# Nanobody substitutions against a ribonuclease P protein

A tyrosine on a β-strand marks this site on the ribonuclease P protein component from Gammaproteobacteria, near several prolines and a glutamate-bearing loop. The binder was a nanobody (VHH), numbered sequentially along its chain. Nothing here was measured: structures and outcomes alike came from computer predictions.

Target: MVSFSFPRQRRLLSAGDFRHVFDQACYKAYCPGLLLLAAPSQTEETRLGFVIGKKHVRLAVNRNRIKRVVRDSFRHHQHDLPPLDIIVLAVKGAANIDTQQLHGQLDKAWRQLCRKAQTKSHQDGQAPKTRNRAAKHQA

Starting nanobody: EVQLVESGGGLVQTGDSLRLSCAASGSDVSLNNAAWFRQAPGKQRELVARVINEGTITYADFAKVRFTISRDTAKQTVYLQMSSLRPEDTAVYYCAVWQSSKWYWGQGTQVTVSS

In silico complex, binder last:
Amino acid sequence: MVSFSFPRQRRLLSAGDFRHVFDQACYKAYCPGLLLLAAPSQTEETRLGFVIGKKHVRLAVNRNRIKRVVRDSFRHHQHDLPPLDIIVLAVKGAANIDTQQLHGQLDKAWRQLCRKAQTKSHQDGQAPKTRNRAAKHQA
Amino acid sequence: EVQLVESGGGLVQTGDSLRLSCAASGSDVSLNNAAWFRQAPGKQRELVARVINEGTITYADFAKVRFTISRDTAKQTVYLQMSSLRPEDTAVYYCAVWQSSKWYWGQGTQVTVSS
């Protein structure tokens, strides 16, 4: 049951929700064919909305497929993101999106948004108070 | 661990002002993503105001004109200045900080605005 629970609390639903993001966007991330615009969430949760038009992706089945991949990726990252309102926009190249590659590209984009929206640039396990050179071979 | 304690709530008349304070404590507390939320009886908790990073602020529509969020990072305190209070502002007000991939919440302070 790979059901995607994408409850209403996780969605941008009203025109006002989308307008807030367009007016207040302060973080961006890119994938080939997609732009992720983010503003501070107006709720306690990160929310997701789509603007994927016929101009960029002609067939509805393809638009829906992109949305499904993005939703699935979001579900796995939503708890790591600071609360943001995010619009995923189709841009030039969206018709050529390879959905197998899209998962990896989205993983990078969510991490990029996370870094831009946090005061701490640290991920799990990184302690700002100490650094042990022997424990960080790749640094 | 982050701990938050709100104060400044109370019973006031329509048109009054109140200033809420939220004292944050903990060895790693950061106010870079701080907010006030409120919850009226029988309603869902809703954002009032939020400040992030260098001072980017978002207000709920009802709060844009009448409320001001601020923070004093030296005192580890977040404030909500509320002006022109109305009966519909009656609610429990919660301070919240986003840190370590979750919201930390205070216990809330009651604000009651009589007509």

In the starting model, the nanobody's CDR2 lay against the target's Y27, P40 and P83, and its CDR3 tryptophans covered P82 and P83. Framework residues met the target loop from Q42 to E44, where nanobody R45 formed a salt bridge with E44. Each step was compared with the parent sequence, meaning the best design up to that point. All substitutions were in the nanobody.

## 1. N53G and T58L

In CDR2, N53 had hydrogen-bonded to target Y27, while T58 only grazed target H20, P40 and Q42. The double substitution outperformed the starting design in silico and became the parent sequence.

The nanobody shifted, and L58 packed against the residues that threonine had skimmed. G53 made only faint contact near target A117, and nanobody N32 gained a hydrogen bond to the backbone of target Q118. Leucine's longer nonpolar side chain plausibly filled a gap, although glycine's flexibility may also have helped.

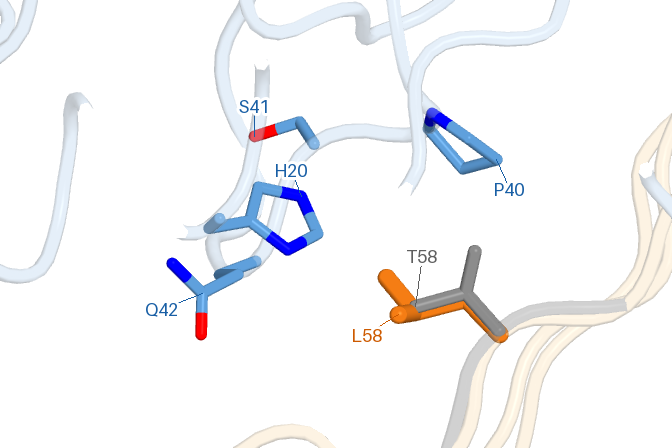
T58L beside target H20, P40 and Q42, with the old binder laid onto the new pose, the old side chain gray, the new one orange and target residues blue. Dashes in these pictures mark polar contacts in a single prediction; only those that persist from model to model count as bonds in the text.

## 2. R50W and T56H

R50 in CDR2 had rested on target P83 and hydrogen-bonded to the backbones of S41 and P83. Nearby T56 lightly brushed target C26, Y27 and P40. Together, the substitutions were expected to reduce affinity sharply, and they were discarded.

In a shifted pose, W50 packed on target P40, S41 and P83, and H56 on C26 and Y27. Arginine's hydrogen bonds were gone. The added packing may not have compensated for backbone groups left without partners, but either substitution could have been responsible.

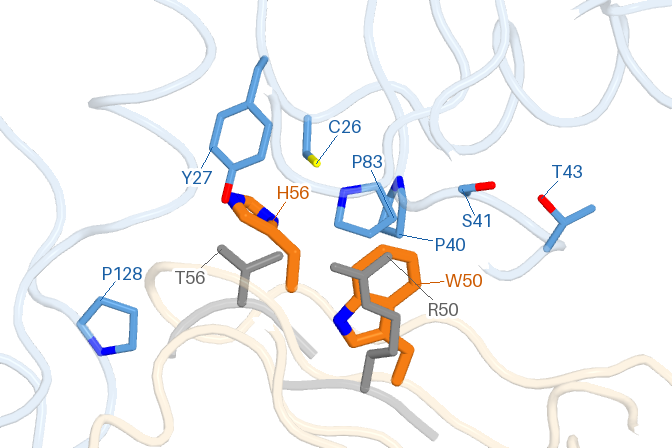
R50W and T56H with target C26, Y27, P40, S41 and P83.

## 3. G53Y and I57L

G53 had sat at the edge of contact with target A117, T119 and S121, and I57, also in CDR2, had no consistent partner. Predicted affinity was essentially unchanged, so the parent sequence stayed.

Y53 packed on target T119 and K120, while L57 remained out of contact. The pose moved, and nanobody N32 lost its bond to target Q118. There was evidently room for a ring at position 53 at this stage, though its gain may have been offset by that loss.

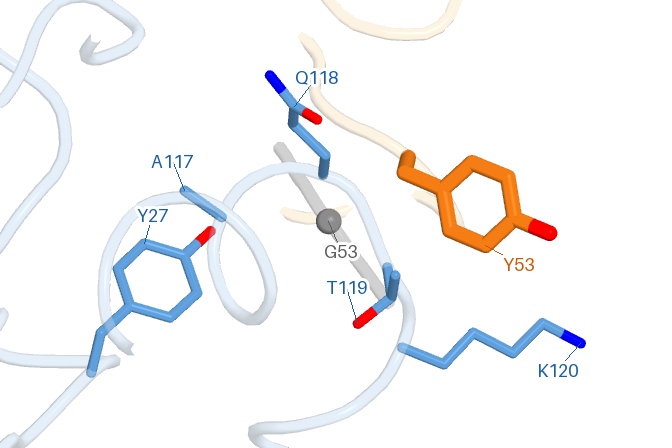
G53Y near target A117, Q118, T119 and K120.

## 4. R50Y

This step changed only R50, the arginine lying on target P83 and bonded to the S41 and P83 backbones. The tyrosine variant outperformed the parent sequence in silico and replaced it.

Y50 gave up the S41 bond but kept one to the P83 backbone, and it packed on both P40 and P83. As the pose adjusted, nanobody I52 reached target L84 and nanobody S101 settled against target H79. Tyrosine probably suited this spot because aromatic rings stack well on proline, while its hydroxyl can still donate a hydrogen bond, with a geometry that tryptophan cannot copy.

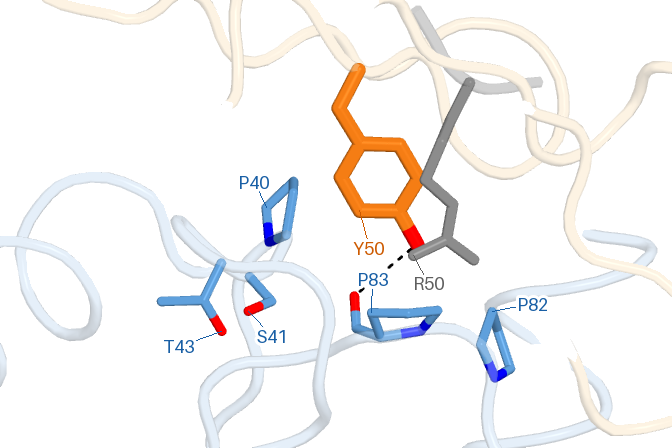
R50Y with target P40, S41, P82 and P83.

## 5. I57K and S101K

I57 still lacked a steady target contact, whereas S101 in CDR3 touched target H79 and hydrogen-bonded to its backbone. With lysine at both positions, the design performed about equally in silico and was not adopted.

K57 found no partner. K101 stayed against H79 and traded the hydrogen bond for a salt bridge with target D80. Elsewhere, nanobody N32 bonded to the backbone of target S121, and nanobody W103 stopped packing on target E44. These exchanges may have cancelled out, and surface salt bridges often add little because water already solvates both charges well.

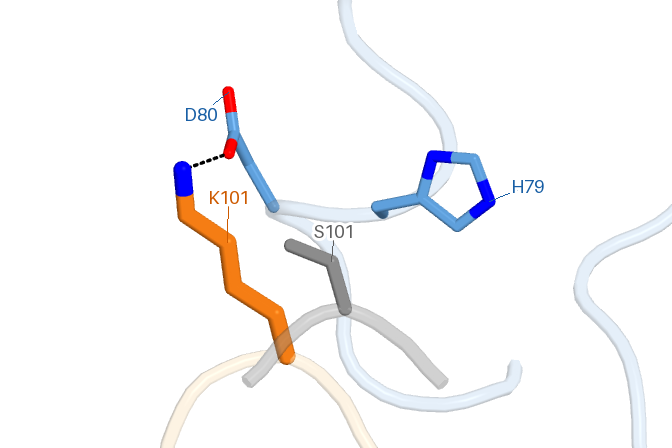
S101K beside target H79 and D80.

## 6. S101G

Glycine next replaced S101, the serine that packed on target H79 and bonded to its backbone. No appreciable change in affinity was expected, and the parent sequence was retained.

The pose shifted, leaving G101 in only marginal contact with H79. Since both lysine and glycine had been tolerated, the serine's hydrogen bond seemed to contribute little.

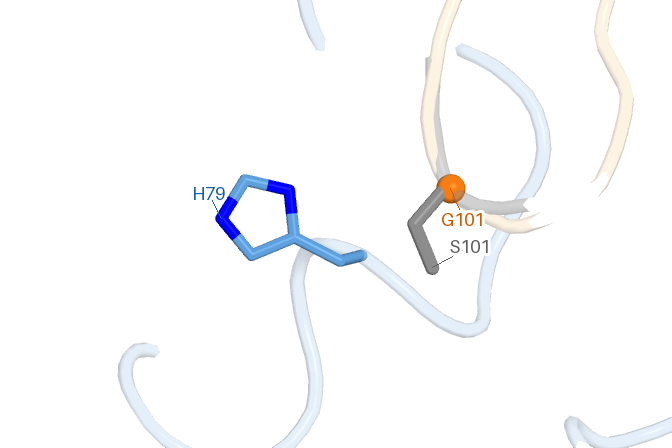
S101G beside target H79, with the old binder laid onto the new pose.

## 7. I52N and G55P

Within CDR2, I52 had packed among target P40, P82, L84 and A117, while G55 made no regular contact. This pair underperformed severely in silico and was dropped.

The variant could not be placed reliably on the target, so the reasons are conjecture. Asparagine would have put a polar amide into a nonpolar patch, and proline may have blocked a backbone conformation that glycine allowed. Either could have sufficed.

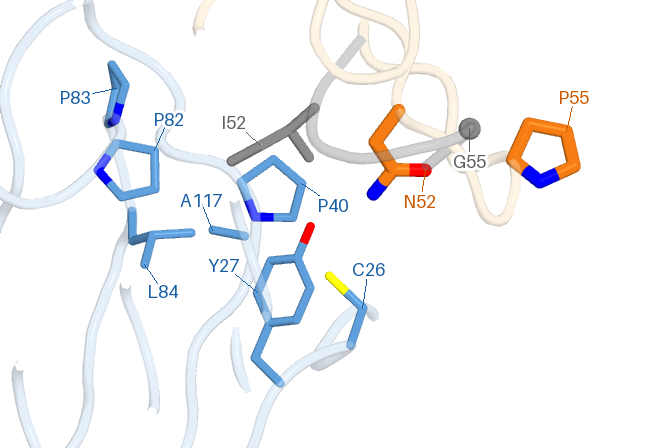
I52N and G55P with target Y27, P40, P82, L84 and A117.

## 8. I52L and E54D

I52 occupied the nonpolar patch formed by target P40, P82, L84 and A117, and its CDR2 neighbor E54 leaned on target K120. These conservative substitutions were expected to enhance affinity, and both entered the parent sequence.

L52 kept the contacts with P40 and P82. D54 hydrogen-bonded to target Y27, packed on Y27, A117 and T119, and made a backbone-to-backbone bond with A117. Further hydrogen bonds joined nanobody N33 to target Q118, nanobody T56 to Y27, and nanobody W98 to the backbone of target L81. The shorter acid probably let the loop nestle between Y27 and A117, though this step did not separate its effect from leucine's.

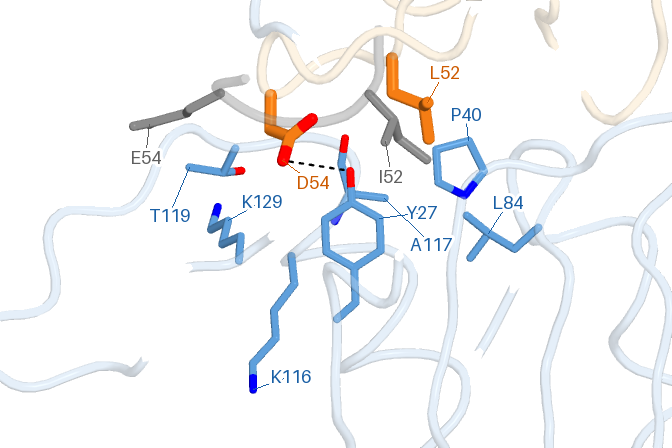
I52L and E54D among target Y27, P40, L84, A117 and T119.

## 9. D54Y and I57Y

D54 had linked target Y27 with A117 and T119, while I57 still had no lasting contact. A large reduction in affinity was expected from the two tyrosines, and neither was kept.

The nanobody moved, leaving Y54 against target K120 and Y57 against target P128. Aspartate's hydrogen bonds disappeared, as did those from nanobody N33 and W98, and new packing of nanobody T56 on target C26 and P40 did not make up for them. The ring at 54 likely could not fit where aspartate had, although Y57 may have contributed.

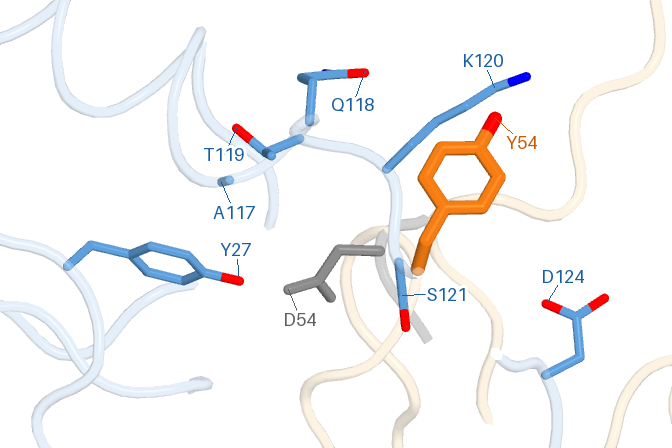
D54Y near target Y27, A117, T119 and K120.

## 10. L52V and L58V

Both leucines had touched target P40, with L52 also reaching P82 and L58 reaching H20 and Q42. The double valine variant underperformed in silico, leaving the parent sequence in place.

V52 packed on P40 and A117 but no longer on P82, and V58 retained only P40. Nanobody W98 also lost its bond to target L81. Valine is nonpolar too, so the likely shortfall was reach, at one position or both.

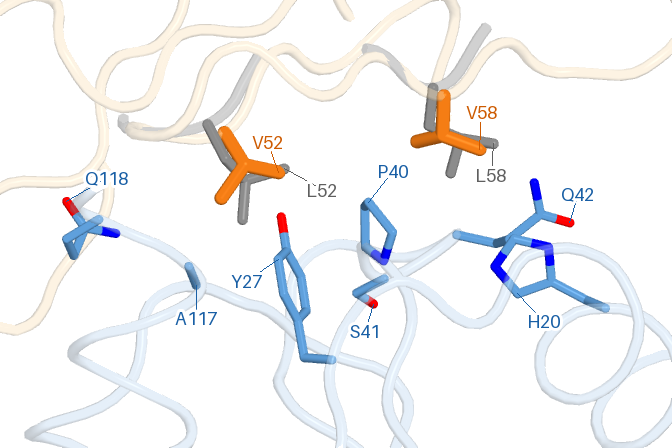
L52V and L58V with target H20, P40, Q42 and A117.

## 11. D54W and W98Y

D54 had been bonded to target Y27 and A117. In CDR3, W98 had spread across target H79, L81, P82 and P83 and bonded to the L81 backbone. Substituting both was expected to reduce affinity greatly, and the variant was set aside.

No dependable arrangement of the complex emerged. Tryptophan may have been too bulky at 54, and tyrosine at 98 would have offered a smaller ring without the indole NH. Their separate effects remained unknown.

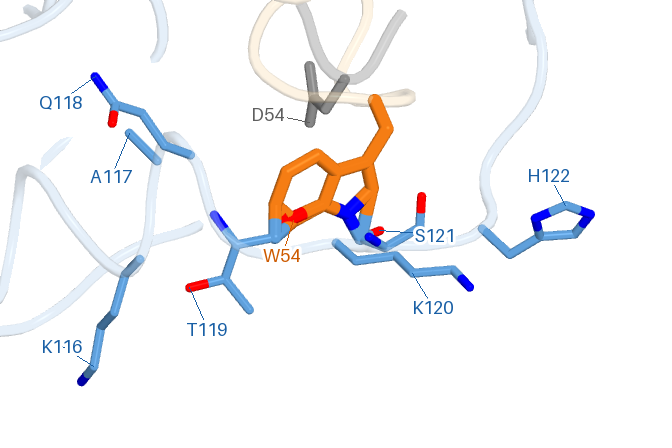
D54W beside the target stretch from K116 to H122.

## 12. N32S and Y50R

N32 in CDR1 by now only skimmed target Q118, while Y50 packed on target P40 and P83 and bonded to the P83 backbone. The variant underperformed the parent sequence in silico and was not carried forward.

S32 had no stable partner. R50 preserved the P83 interactions but missed P40. Nanobody L52 lost target P82 and picked up Y27, and the hydrogen bonds from nanobody N33 to target Q118 and nanobody G53 to target A117 vanished. Because N32 had touched so little, position 50 was the likelier cause.

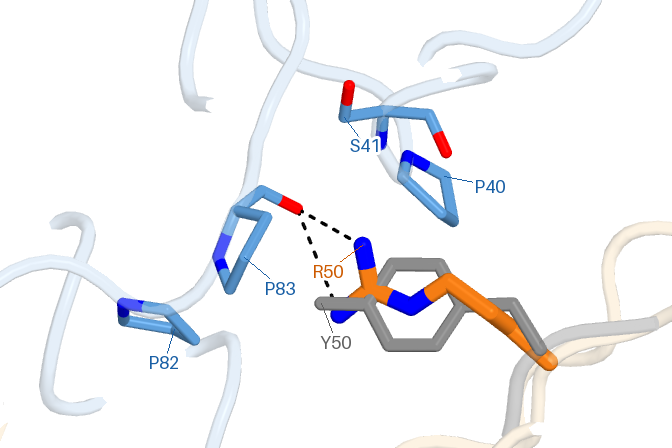
Y50R with target P40, S41, P82 and P83.

## 13. Y50R

Here Y50, which bridged target P40 and P83, reverted to arginine with N32 untouched. This substitution alone was expected to reduce affinity, so tyrosine stayed.

The pose shifted, and the losses of step 12 recurred, despite added packing by nanobody L52 on target Y27 and nanobody T56 on target C26 and P40. N32S was therefore not needed to explain that result. Both residues at 50 bonded to P83, which suggested that tyrosine's advantage lay in its rigid ring covering P40 and positioning the rest of CDR2.

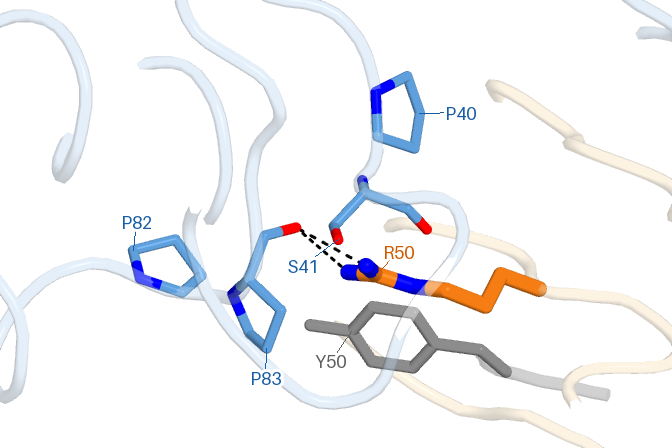
The single substitution Y50R beside target P40, P82 and P83.

## 14. N33R and G53T

N33 in CDR1 had hydrogen-bonded to target Q118, and G53 had paired its backbone with that of target A117. In silico, the variant underperformed by a wide margin and was rejected.

Its position on the target was too uncertain to assign contacts. Arginine may have been too long to replace asparagine, or branched threonine may have distorted the loop. Position 53 had accepted tyrosine in step 3, but that was before the close approach to A117 developed.

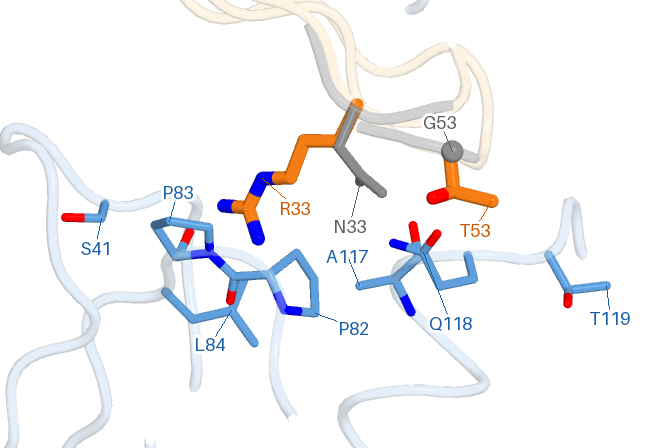
N33R and G53T near target P82, L84, A117 and Q118, with the variant laid onto the earlier design's pose.

## 15. D54G

This step removed the side chain of D54, which had bonded to target Y27 and packed on Y27, A117 and T119. The expected result was reduced affinity, and aspartate was retained.

In the altered pose, G54 merely brushed those residues and K120. Nanobody L52 gained contact with Y27, but nanobody N33, T56 and W98 lost the hydrogen bonds acquired in step 8. Because glycine adds no bulk, this pointed to the aspartate side chain itself as an organizer of the network.

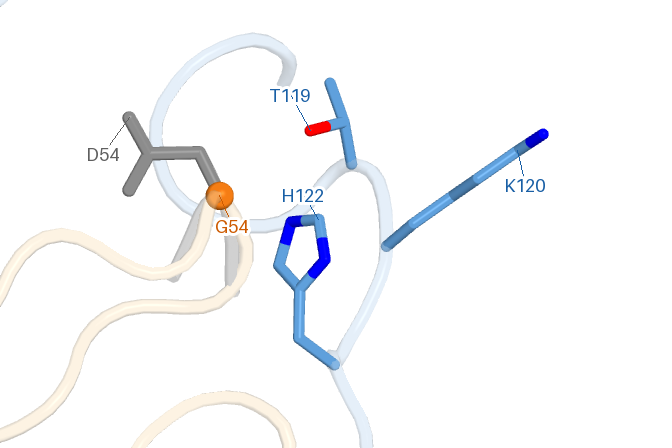
D54G near target T119, K120 and H122, with the old binder laid onto the new pose.

## The best design and what the target favors

The best design came from step 8 and carried R50Y, I52L, N53G, E54D and T58L. It far outperformed the starting nanobody in silico, with a confidently modelled interface.

Final nanobody: EVQLVESGGGLVQTGDSLRLSCAASGSDVSLNNAAWFRQAPGKQRELVAYVLGDGTILYADFAKVRFTISRDTAKQTVYLQMSSLRPEDTAVYYCAVWQSSKWYWGQGTQVTVSS

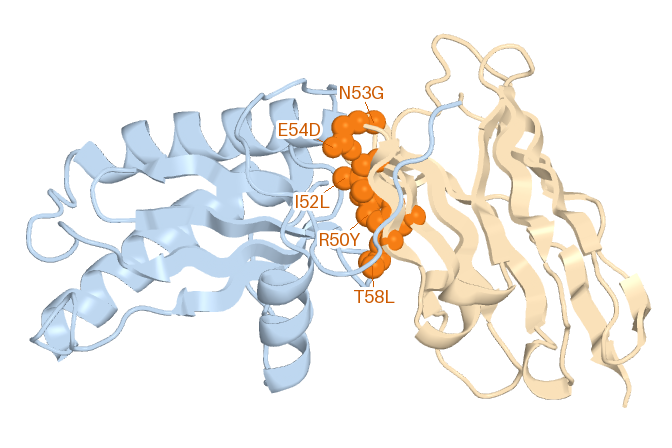
The whole final complex, with the target pale blue, the nanobody pale orange and side chains that differ from the start as orange spheres.

The predictions favored a CDR2 that covered the target's prolines and hydrogen-bonded around them. Single substitutions gave the clearest support to tyrosine at nanobody position 50, spanning target P40 and P83, and aspartate at 54, between target Y27 and A117. Paired substitutions suggested leucine-sized nonpolar side chains at 52 and 58, on either side of target P40, along with glycine at 53 and 55 and asparagine at 33.

Nanobody W98 over target H79 and L81 to P83 was probably worth preserving. The contacts of nanobody F37, R45, W103 and W105 with target E44 were present in both the starting and final models, but those positions were never varied. Position 101 was permissive, and 57 tolerated leucine or lysine.

The models disfavored arginine at 50 and glycine at 54. Less certainly, they argued against large rings at 54, tryptophan at 50, a polar residue at 52, shortened side chains at 52 and 58, and proline at 55. Extra packing brought no predicted gain when it came at the cost of the hydrogen bonds around target Y27, A117 and Q118.